# Reviewing an antibody Fv against a viral DNA polymerase I

A helical phenylalanine, ringed by the antibody's heavy-chain side chains, is the landmark of this site on a viral DNA polymerase I. The sequence used may be just one domain of the enzyme.

Target: MTIQTNVLNLTENEKKSGFQILETLEKGHFRDTLEDAINGGKMSDAERQTLRCVLNNIADTQPSLFKVHNDFIFALMVFSGI

Starting Fv: VH: QVQLQESGPGLVKPSETLSLTCTVSGFSISGAIWHWVRQAPGKGLEWLGVIFSEGRTYYNTPFTSRLTISVDTSKNQFSLKLSSVTAADTAVYYCARMENLYLDHWGQGTLVTVSS VL: EIVLTQSPDFQSVTPKEKVTITCRASQSVLSFLHWYQQKPDQSPKLLIKHAKKLESGIPSRFSGSGSGTDFTLTINSLEAEDAATYYCQQSSYYPLTFGQGTKLEIK

Predicted structure:
């Protein structure tokens, strides 16, 4: 399986997980960037760094979401940490 | 209680394919993300690759041409095949479960020796 | 790929002493740094997750600190059973990588 370097590829279940996580985030840059990524937007290196910060924030403040959405979380880590 | 156990031949000839199976008990394999990690004698840990619950895989760069990870949900197992092995592939091989981006459960490990 | 460099490689330690092991990342891994303990002929065991969070069932004498590039594992009062090799591991970047290990022995 080949990783696309600028577009996050998700299964349908992973998209559902992504939108559930999105709803837990305050309005702002983190939320907007994650929404664009889930919807198939092309992501710059700066936006991938933002996505890593989103993961870090969720791990710190809402670790139960990591457990429930494990597949989405790992897919996002792979994409953001290329 | 979640338990992982590696199984497979302990001796493999050079140029042949190393094949291992991880049997998972106490947890459904389709509910998590599964990894293979190895450790050459006297050396550190080396991440090999991962398989998602639906079968999607990612491999560490040196192994992309030789490594195949697969899952058999009916047996609650996932497997590793590493082709064209050399002495450098001699290692203890571990399977592991990932949760929250860390490896929370590990198998006991199995030594595979590549030798003529 | 991210290189994790541990210090020291080896340490001989007296029981009851405080032990400090460091892990330095070649670039920031934020808080996605985890610590494992591996006793001889055993598989690794998770100790600390996300830099600072103690895994359930791990004694409170173990603690972790740091973020970004510099991380520390501390054993406040070493017990004989703590003789093992300790590894850090990052999950901020693909591929996942481990430190080279730190071996602790008891005097």
């Amino acid at each position: 399986m080949t990783i696309q370097t600028n577009v996050l590829n998700l299964t349908e279940n992973e998209k559902k997980s992504g939108f559930q996580i999105l709803e837990t985030l305050e309005k702002g840059h983190f939320r907007d960037t994650l929404e664009d990524a889930i919807n198939g937007g092309k992501m710059s290196d700066a936006e991938r760094q933002t996505l890593r910060c989103v993961l870090n924030n969720i791990a710190d403040t809402q670790p139960s979401l990591f457990k429930v959405h494990n597949d989405f979380i790992f897919a996002l880590m792979v994409f953001s940490g290329i | 209680q979640v338990q992982l156990q590696e199984s497979g031949p302990g001796l493999v000839k050079p140029s042949e394919t190393l094949s291992l199976t991880c049997t998972v008990s106490g947890f459904s394999i389709s509910g998590a993300i599964w990894h293979w990690v190895r450790q050459a004698p006297g050396k550190g840990l080396e991440w090999l690759g991962v398989i998602f619950s639906e079968g999607r895989t990612y491999y560490n760069t040196p192994f992309t041409s030789r490594l195949t990870i697969s899952v058999d949900t009916s047996k609650n197992q996932f497997s590793l095949k590493l082709s064209s092995v050399t002495a450098a592939d001699t290692a203890v091989y571990y399977c592991a479960r990932m949760e929250n981006l860390y490896l929370d459960h590990w198998g006991q490990g199995t030594l595979v020796t590549v030798s003529s | 790929e991210i290189v994790l460099t541990q210090s020291p490689d080896f340490q001989s330690v007296t029981p009851k002493e405080k032990v400090t092991i460091t892990c330095r990342a070649s670039q920031s891994v934020l808080s996605f740094l985890h610590w494992y303990q591996q006793k001889p002929d055993q598989s690794p065991k998770l100790l600390i997750k996300h830099a600072k969070k103690l895994e359930s069932g791990i004694p409170s004498r173990f603690s972790g600190s740091g973020s970004g590039t510099d991380f520390t594992l501390t054993i406040n009062s070493l017990e004989a059973e703590d003789a093992a090799t300790y590894y850090c591991q990052q999950s901020s970047y693909y591929p996942l990588t481990f430190g080279q290990g730190t071996k602790l022995e008891i005097k």

Numbering runs sequentially along each chain, not by an antibody scheme. Nothing here is measured in a lab: every structure and effect is a computed prediction.

## Heavy-chain I29→V, S53→G and E54→D

This mutant is predicted to bind much more weakly than the start, and has no reliable pose. Originally, heavy-chain S53 hydrogen-bonds to target D71, while I29 makes no consistent contact. Heavy-chain E54 touches target T11 near the acidic E14 and D71. Glycine removes the bonding hydroxyl and aspartate keeps the negative charge, a plausibly poor trade, though no swap is isolated.

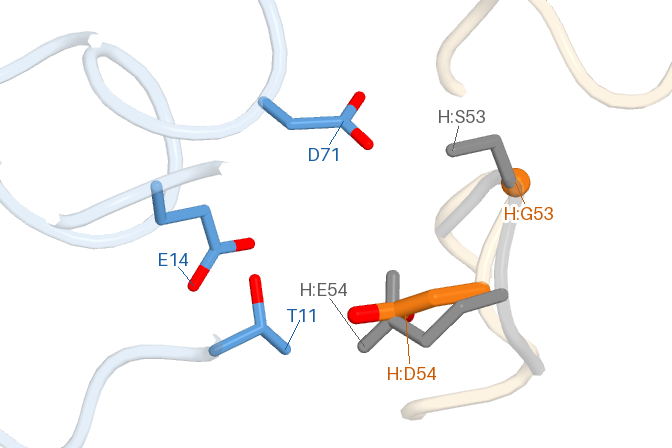
Heavy-chain E54→D and S53→G, overlaid on the earlier pose, with old side chains gray, new ones orange and target T11, E14 and D71 blue. Dashes in these pictures mark polar contacts in a single prediction; the description keeps to bonds found in a majority of the models.

## Heavy-chain F52→Y

Predicted affinity is much lower. In CDR-H2, F52 lies against target D71, F74 and A75. Tyrosine adds only a hydroxyl, which may be hard to accommodate among the starting neighbors, but without a dependable pose the cause stays open.

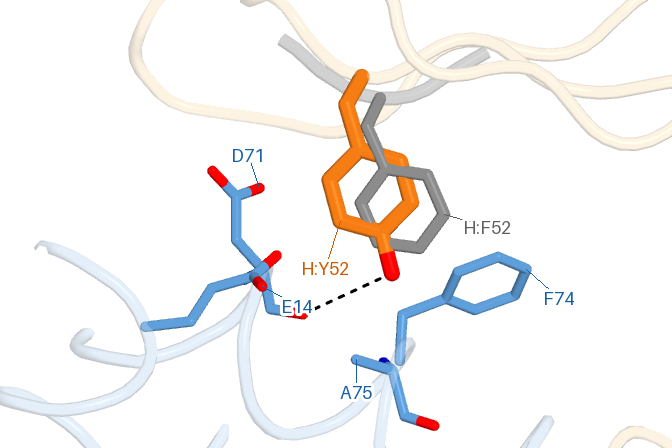
Heavy-chain F52→Y beside target E14, D71, F74 and A75.

## Heavy-chain I33→R and H35→I, light-chain S91→Y

These swaps are computed to be strongly unfavorable, leaving the Fv's placement uncertain. Heavy-chain I33 and H35 both rest on target F74, and light-chain S91 grazes target M77. A charge beside the aromatic ring or extra bulk near the methionine could each disturb the fit.

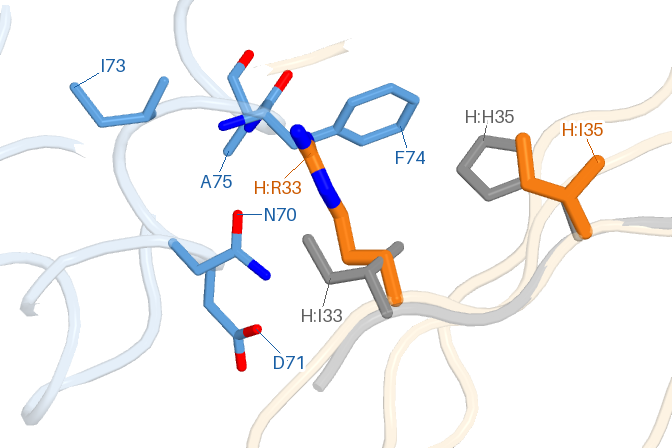
Heavy-chain I33→R and H35→I, overlaid on the earlier pose near target N70, D71 and F74.

## Heavy-chain I33→L, F52→Y and N100→S

This combination is predicted to bind much more tightly and replaces the start as the working design. Heavy-chain L33 keeps target N70 and F74 but releases D71. Heavy-chain Y52 stays against target D71 and F74 and adds a hydrogen bond to E14. In CDR-H3, S100 retains the contacts with target F66 and the K67 backbone, and its own backbone now bonds to target N70.

Nearby, heavy-chain R56 reaches the target N9 backbone and heavy-chain Y58 meets target F74. Backbone bonds from heavy-chain M98 to target N70 and from light-chain Y94 to target G81 disappear. Since F52→Y fares badly alone, one or both companion swaps probably help the tyrosine fit or outweigh its cost.

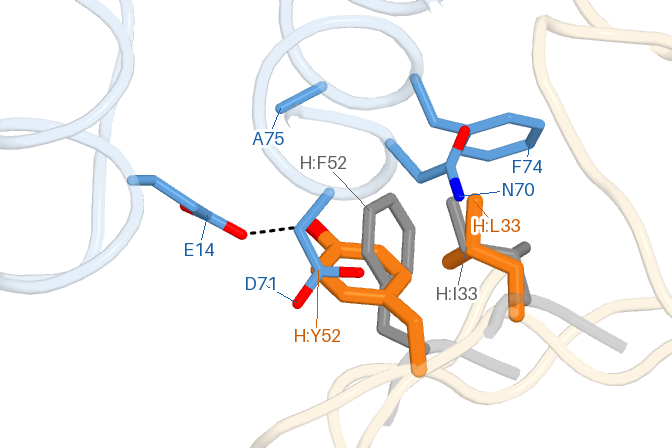
Heavy-chain F52→Y and I33→L with target E14, N70, D71 and F74.

## Light-chain Y94→F

Predicted binding is improved, and the swap joins the working design. Both rings in this CDR-L3 position contact target V78, and phenylalanine recovers the backbone-to-backbone hydrogen bond with target G81. A less polar ring may suit this hydrophobic patch. Tyrosine makes the same bond in the starting Fv, however, so the hydroxyl does not simply forbid it.

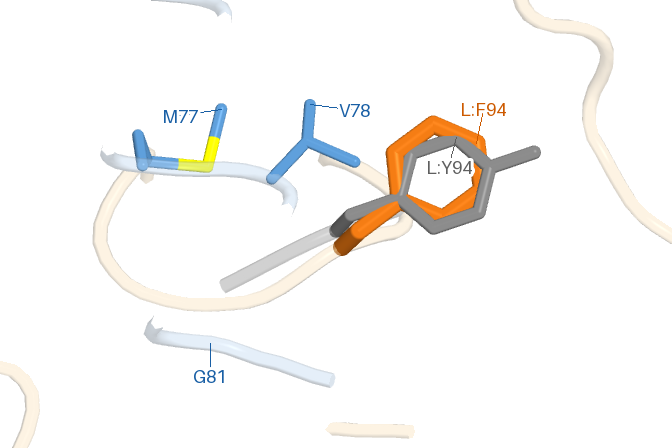
Light-chain Y94→F near target M77, V78 and G81.

## Heavy-chain L33→I, Y52→F and S100→N

Restoring these starting residues makes predicted affinity much lower. In the working design, heavy-chain Y52 now hydrogen-bonds to the target backbone at D71 and A75, which a phenylalanine side chain cannot do. Heavy-chain Y58 also leaves target F74. Heavy-chain I33 and N100 pick up contacts with target D71 and K67 respectively, apparently without compensating. The result supports the trio as a set.

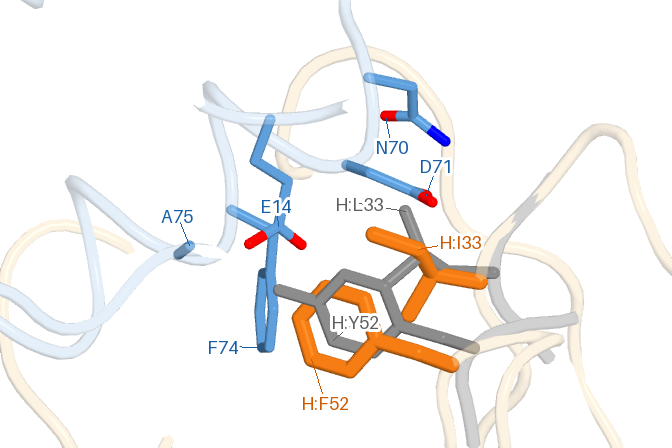
Heavy-chain Y52→F and L33→I with target N70, D71, F74 and A75.

## Light-chain K53→R

Predicted binding is essentially unchanged, so lysine stays. Either CDR-L2 residue hydrogen-bonds to the target A59 backbone. Arginine also leans on target P63, a contact that seems to add little.

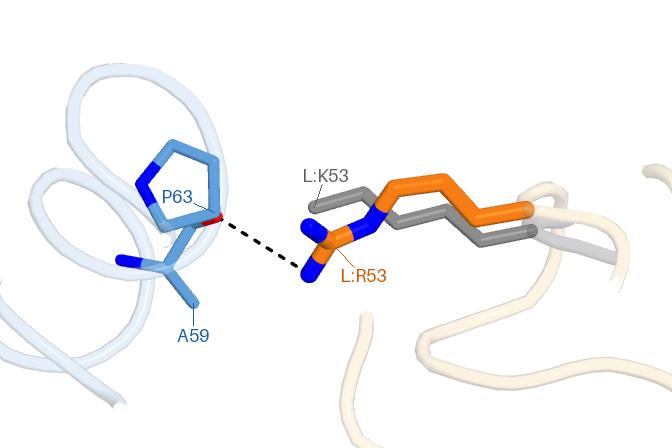
Light-chain K53→R beside target A59 and P63.

## Heavy-chain G31→S and S100→N, light-chain K53→R

The mutant is predicted to bind far more weakly. Heavy-chain N100 bonds to the target K67 backbone in place of N70, and heavy-chain E99 loses its salt bridge to target K67. Heavy-chain position 31 only brushes target N70 either way, while light-chain R53 adds contacts with target D60 and P63. Because the arginine is neutral alone, suspicion falls on the heavy-chain swaps, particularly S100→N.

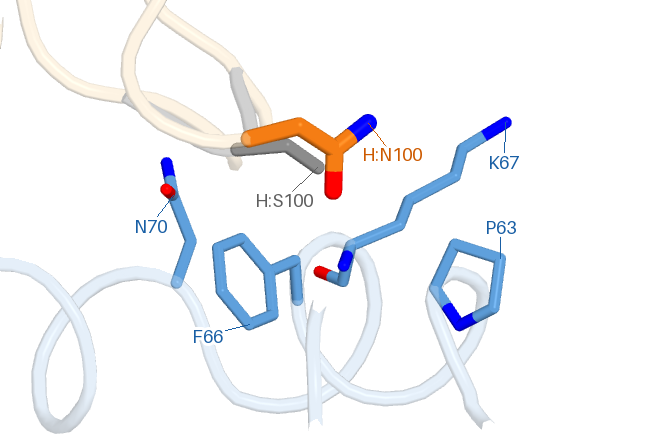
Heavy-chain S100→N with target F66, K67 and N70.

## Heavy-chain R56→S and Y58→V, light-chain K53→Y

Predicted binding is sharply reduced, and no trustworthy pose emerges. In the working design, heavy-chain R56 pairs with target E14 and bonds to the N9 backbone, while heavy-chain Y58 covers target F74 and V78. Serine lacks the charge, and both replacements probably lack the reach. The light-chain swap also puts the bond to target A59 at risk.

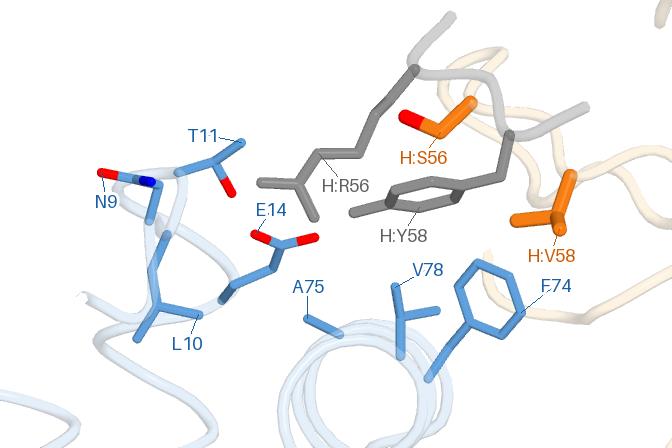
Heavy-chain R56→S and Y58→V near target N9, E14, F74 and V78.

## Heavy-chain S100→G, light-chain S91→N and S92→N

Together these are computed to be highly unfavorable. Heavy-chain G100 loses the bond to target N70 and scarcely reaches F66. Light-chain N91 settles against target M77, but light-chain N92 gives up serine's hydrogen bond to target R52. Heavy-chain Y52 also loses its bonds to the target backbone, suggesting that added packing cannot repay the lost polar anchors.

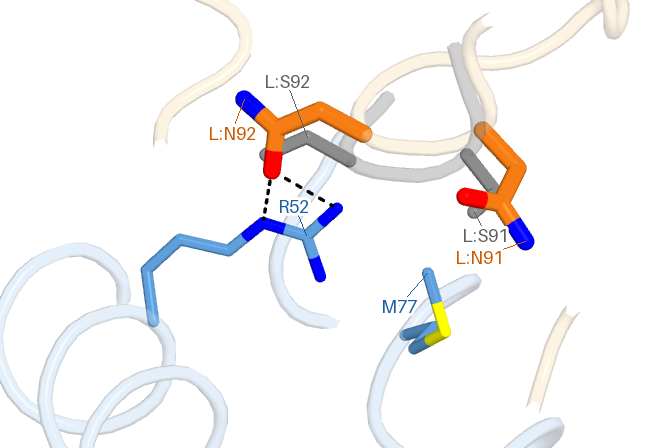
Light-chain S92→N and S91→N with target R52 and M77.

## Light-chain S28→D, S31→T and H50→Y

Predicted affinity is about the same, and the working design stands. Light-chain D28 keeps the backbone-mediated bond to target R52. Light-chain T31 still bonds to target N56, though no longer through its backbone, and light-chain Y50 extends from target F66 onto A59. Heavy-chain S100 loses its contacts with target F66 and N70, so gains and losses may cancel.

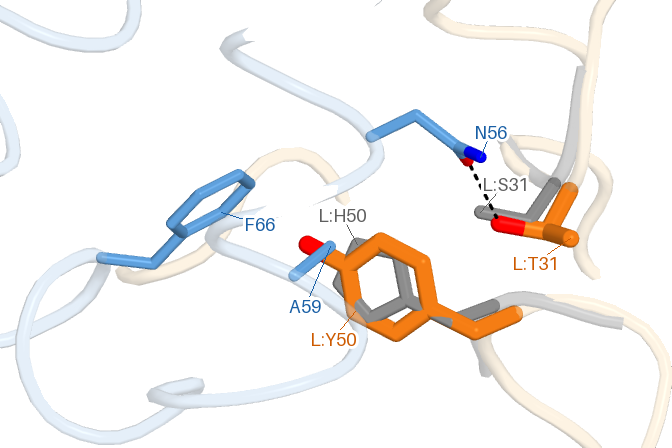
Light-chain H50→Y and S31→T beside target N56, A59 and F66.

## Heavy-chain E54→S and S100→N, light-chain F94→Y

Much weaker binding is predicted, with no credible placement of the Fv. Removing the heavy-chain E54 charge near target D71 should ease repulsion. However, the other swaps undo adopted changes facing target F66 and V78, and may mask any benefit.

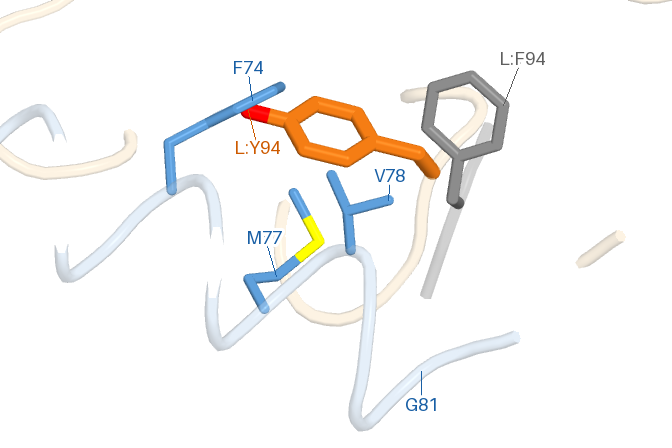
Light-chain F94→Y, overlaid on the earlier pose near target M77, V78 and G81.

## Light-chain F32→V

This single swap greatly reduces predicted binding. In CDR-L1, F32 spans target L55, N56, A59 and F66, whereas valine reaches only N56. The pose shifts, and heavy-chain Y58 comes away from target F74. Valine is hydrophobic too, so the ring's size and shape probably matter for holding the Fv in position.

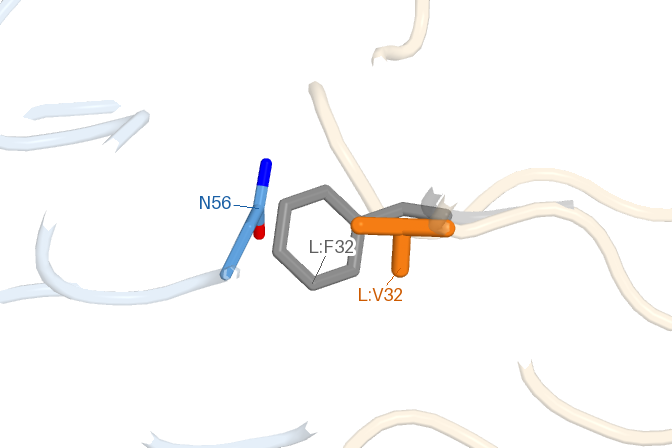
Light-chain F32→V at target N56, with the old binder overlaid on the new pose.

## Heavy-chain Y52→V and Y58→L, light-chain S92→N

Predicted affinity is far lower, and the pose is unresolved. The heavy-chain swaps remove aromatic rings flanking target F74, along with the hydroxyl that can bond to the D71 and A75 backbone. The light-chain swap replaces a partner of target R52. Any of these losses could contribute.

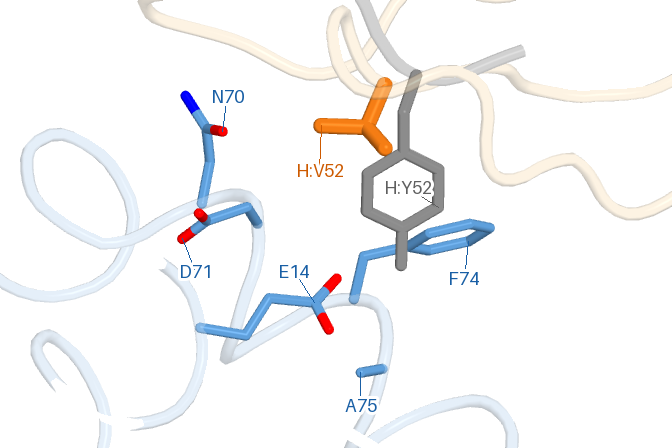
Heavy-chain Y52→V with target D71, F74 and A75.

## Light-chain S31→Y, F32→W and F94→V

This mutant is computed to be very unfavorable. Light-chain Y31 trades hydrogen bonds with target N56 for bonds with D60, and light-chain W32 keeps target L55, A59 and F66 but loses N56. Light-chain V94 touches target M77 and V78 without bonding to G81. Heavy-chain Y52, E99 and S100 lose polar links to target D71, K67 and N70, so the reshaped light chain may unsettle the heavy chain's grip.

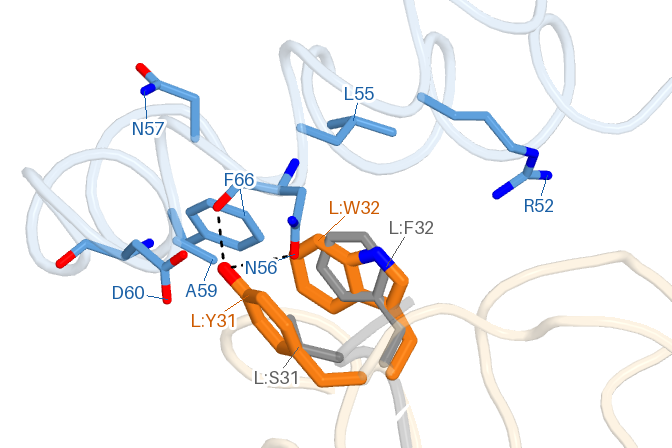
Light-chain F32→W and S31→Y near target L55, N56, A59, D60 and F66.

## Heavy-chain I33→L, F52→Y and N100→S with light-chain Y94→F

The best design overall carries these swaps. It has a confidently modelled interface and is predicted to bind much more tightly than the start.

Final Fv: VH: QVQLQESGPGLVKPSETLSLTCTVSGFSISGALWHWVRQAPGKGLEWLGVIYSEGRTYYNTPFTSRLTISVDTSKNQFSLKLSSVTAADTAVYYCARMESLYLDHWGQGTLVTVSS VL: EIVLTQSPDFQSVTPKEKVTITCRASQSVLSFLHWYQQKPDQSPKLLIKHAKKLESGIPSRFSGSGSGTDFTLTINSLEAEDAATYYCQQSSYFPLTFGQGTKLEIK

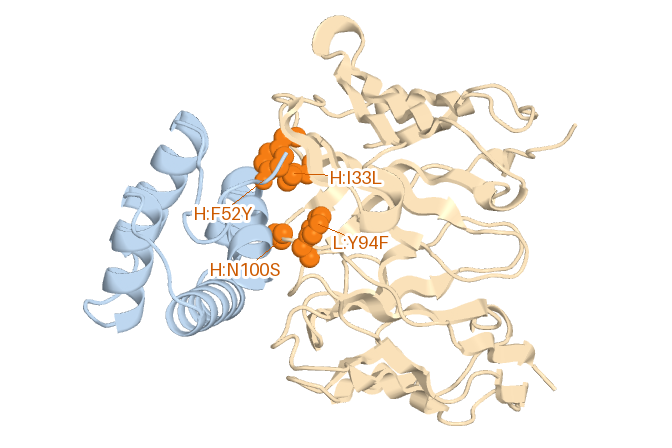
The final complex, with the target pale blue, the binder pale orange and side chains that differ from the start as orange spheres.

## What this target wants

The predictions favor enclosing target F74 with heavy-chain L33, H35, V50, Y52, Y58, M98 and L101. Tyrosine at heavy-chain 52 is favored alongside leucine at 33 and serine at 100, but not as a lone swap. At the rim, the favored design pairs basic heavy-chain R56 with target E14 and acidic heavy-chain E99 with target K67, though neither is tested alone.

Single swaps support phenylalanine at light-chain 32, bridging target L55 to F66, and at light-chain 94, against target V78. Small hydroxyl side chains appear to suit light-chain 31 and 92, while light-chain 53 accepts lysine or arginine.

The predictions disfavor shrinking the interface aromatics, and combinations that put arginine at heavy-chain 33 or replace serine at heavy-chain 100. Extra contacts at the edge bring no predicted gain in these mutants, so preserving the fit around target F74 and F66 comes first.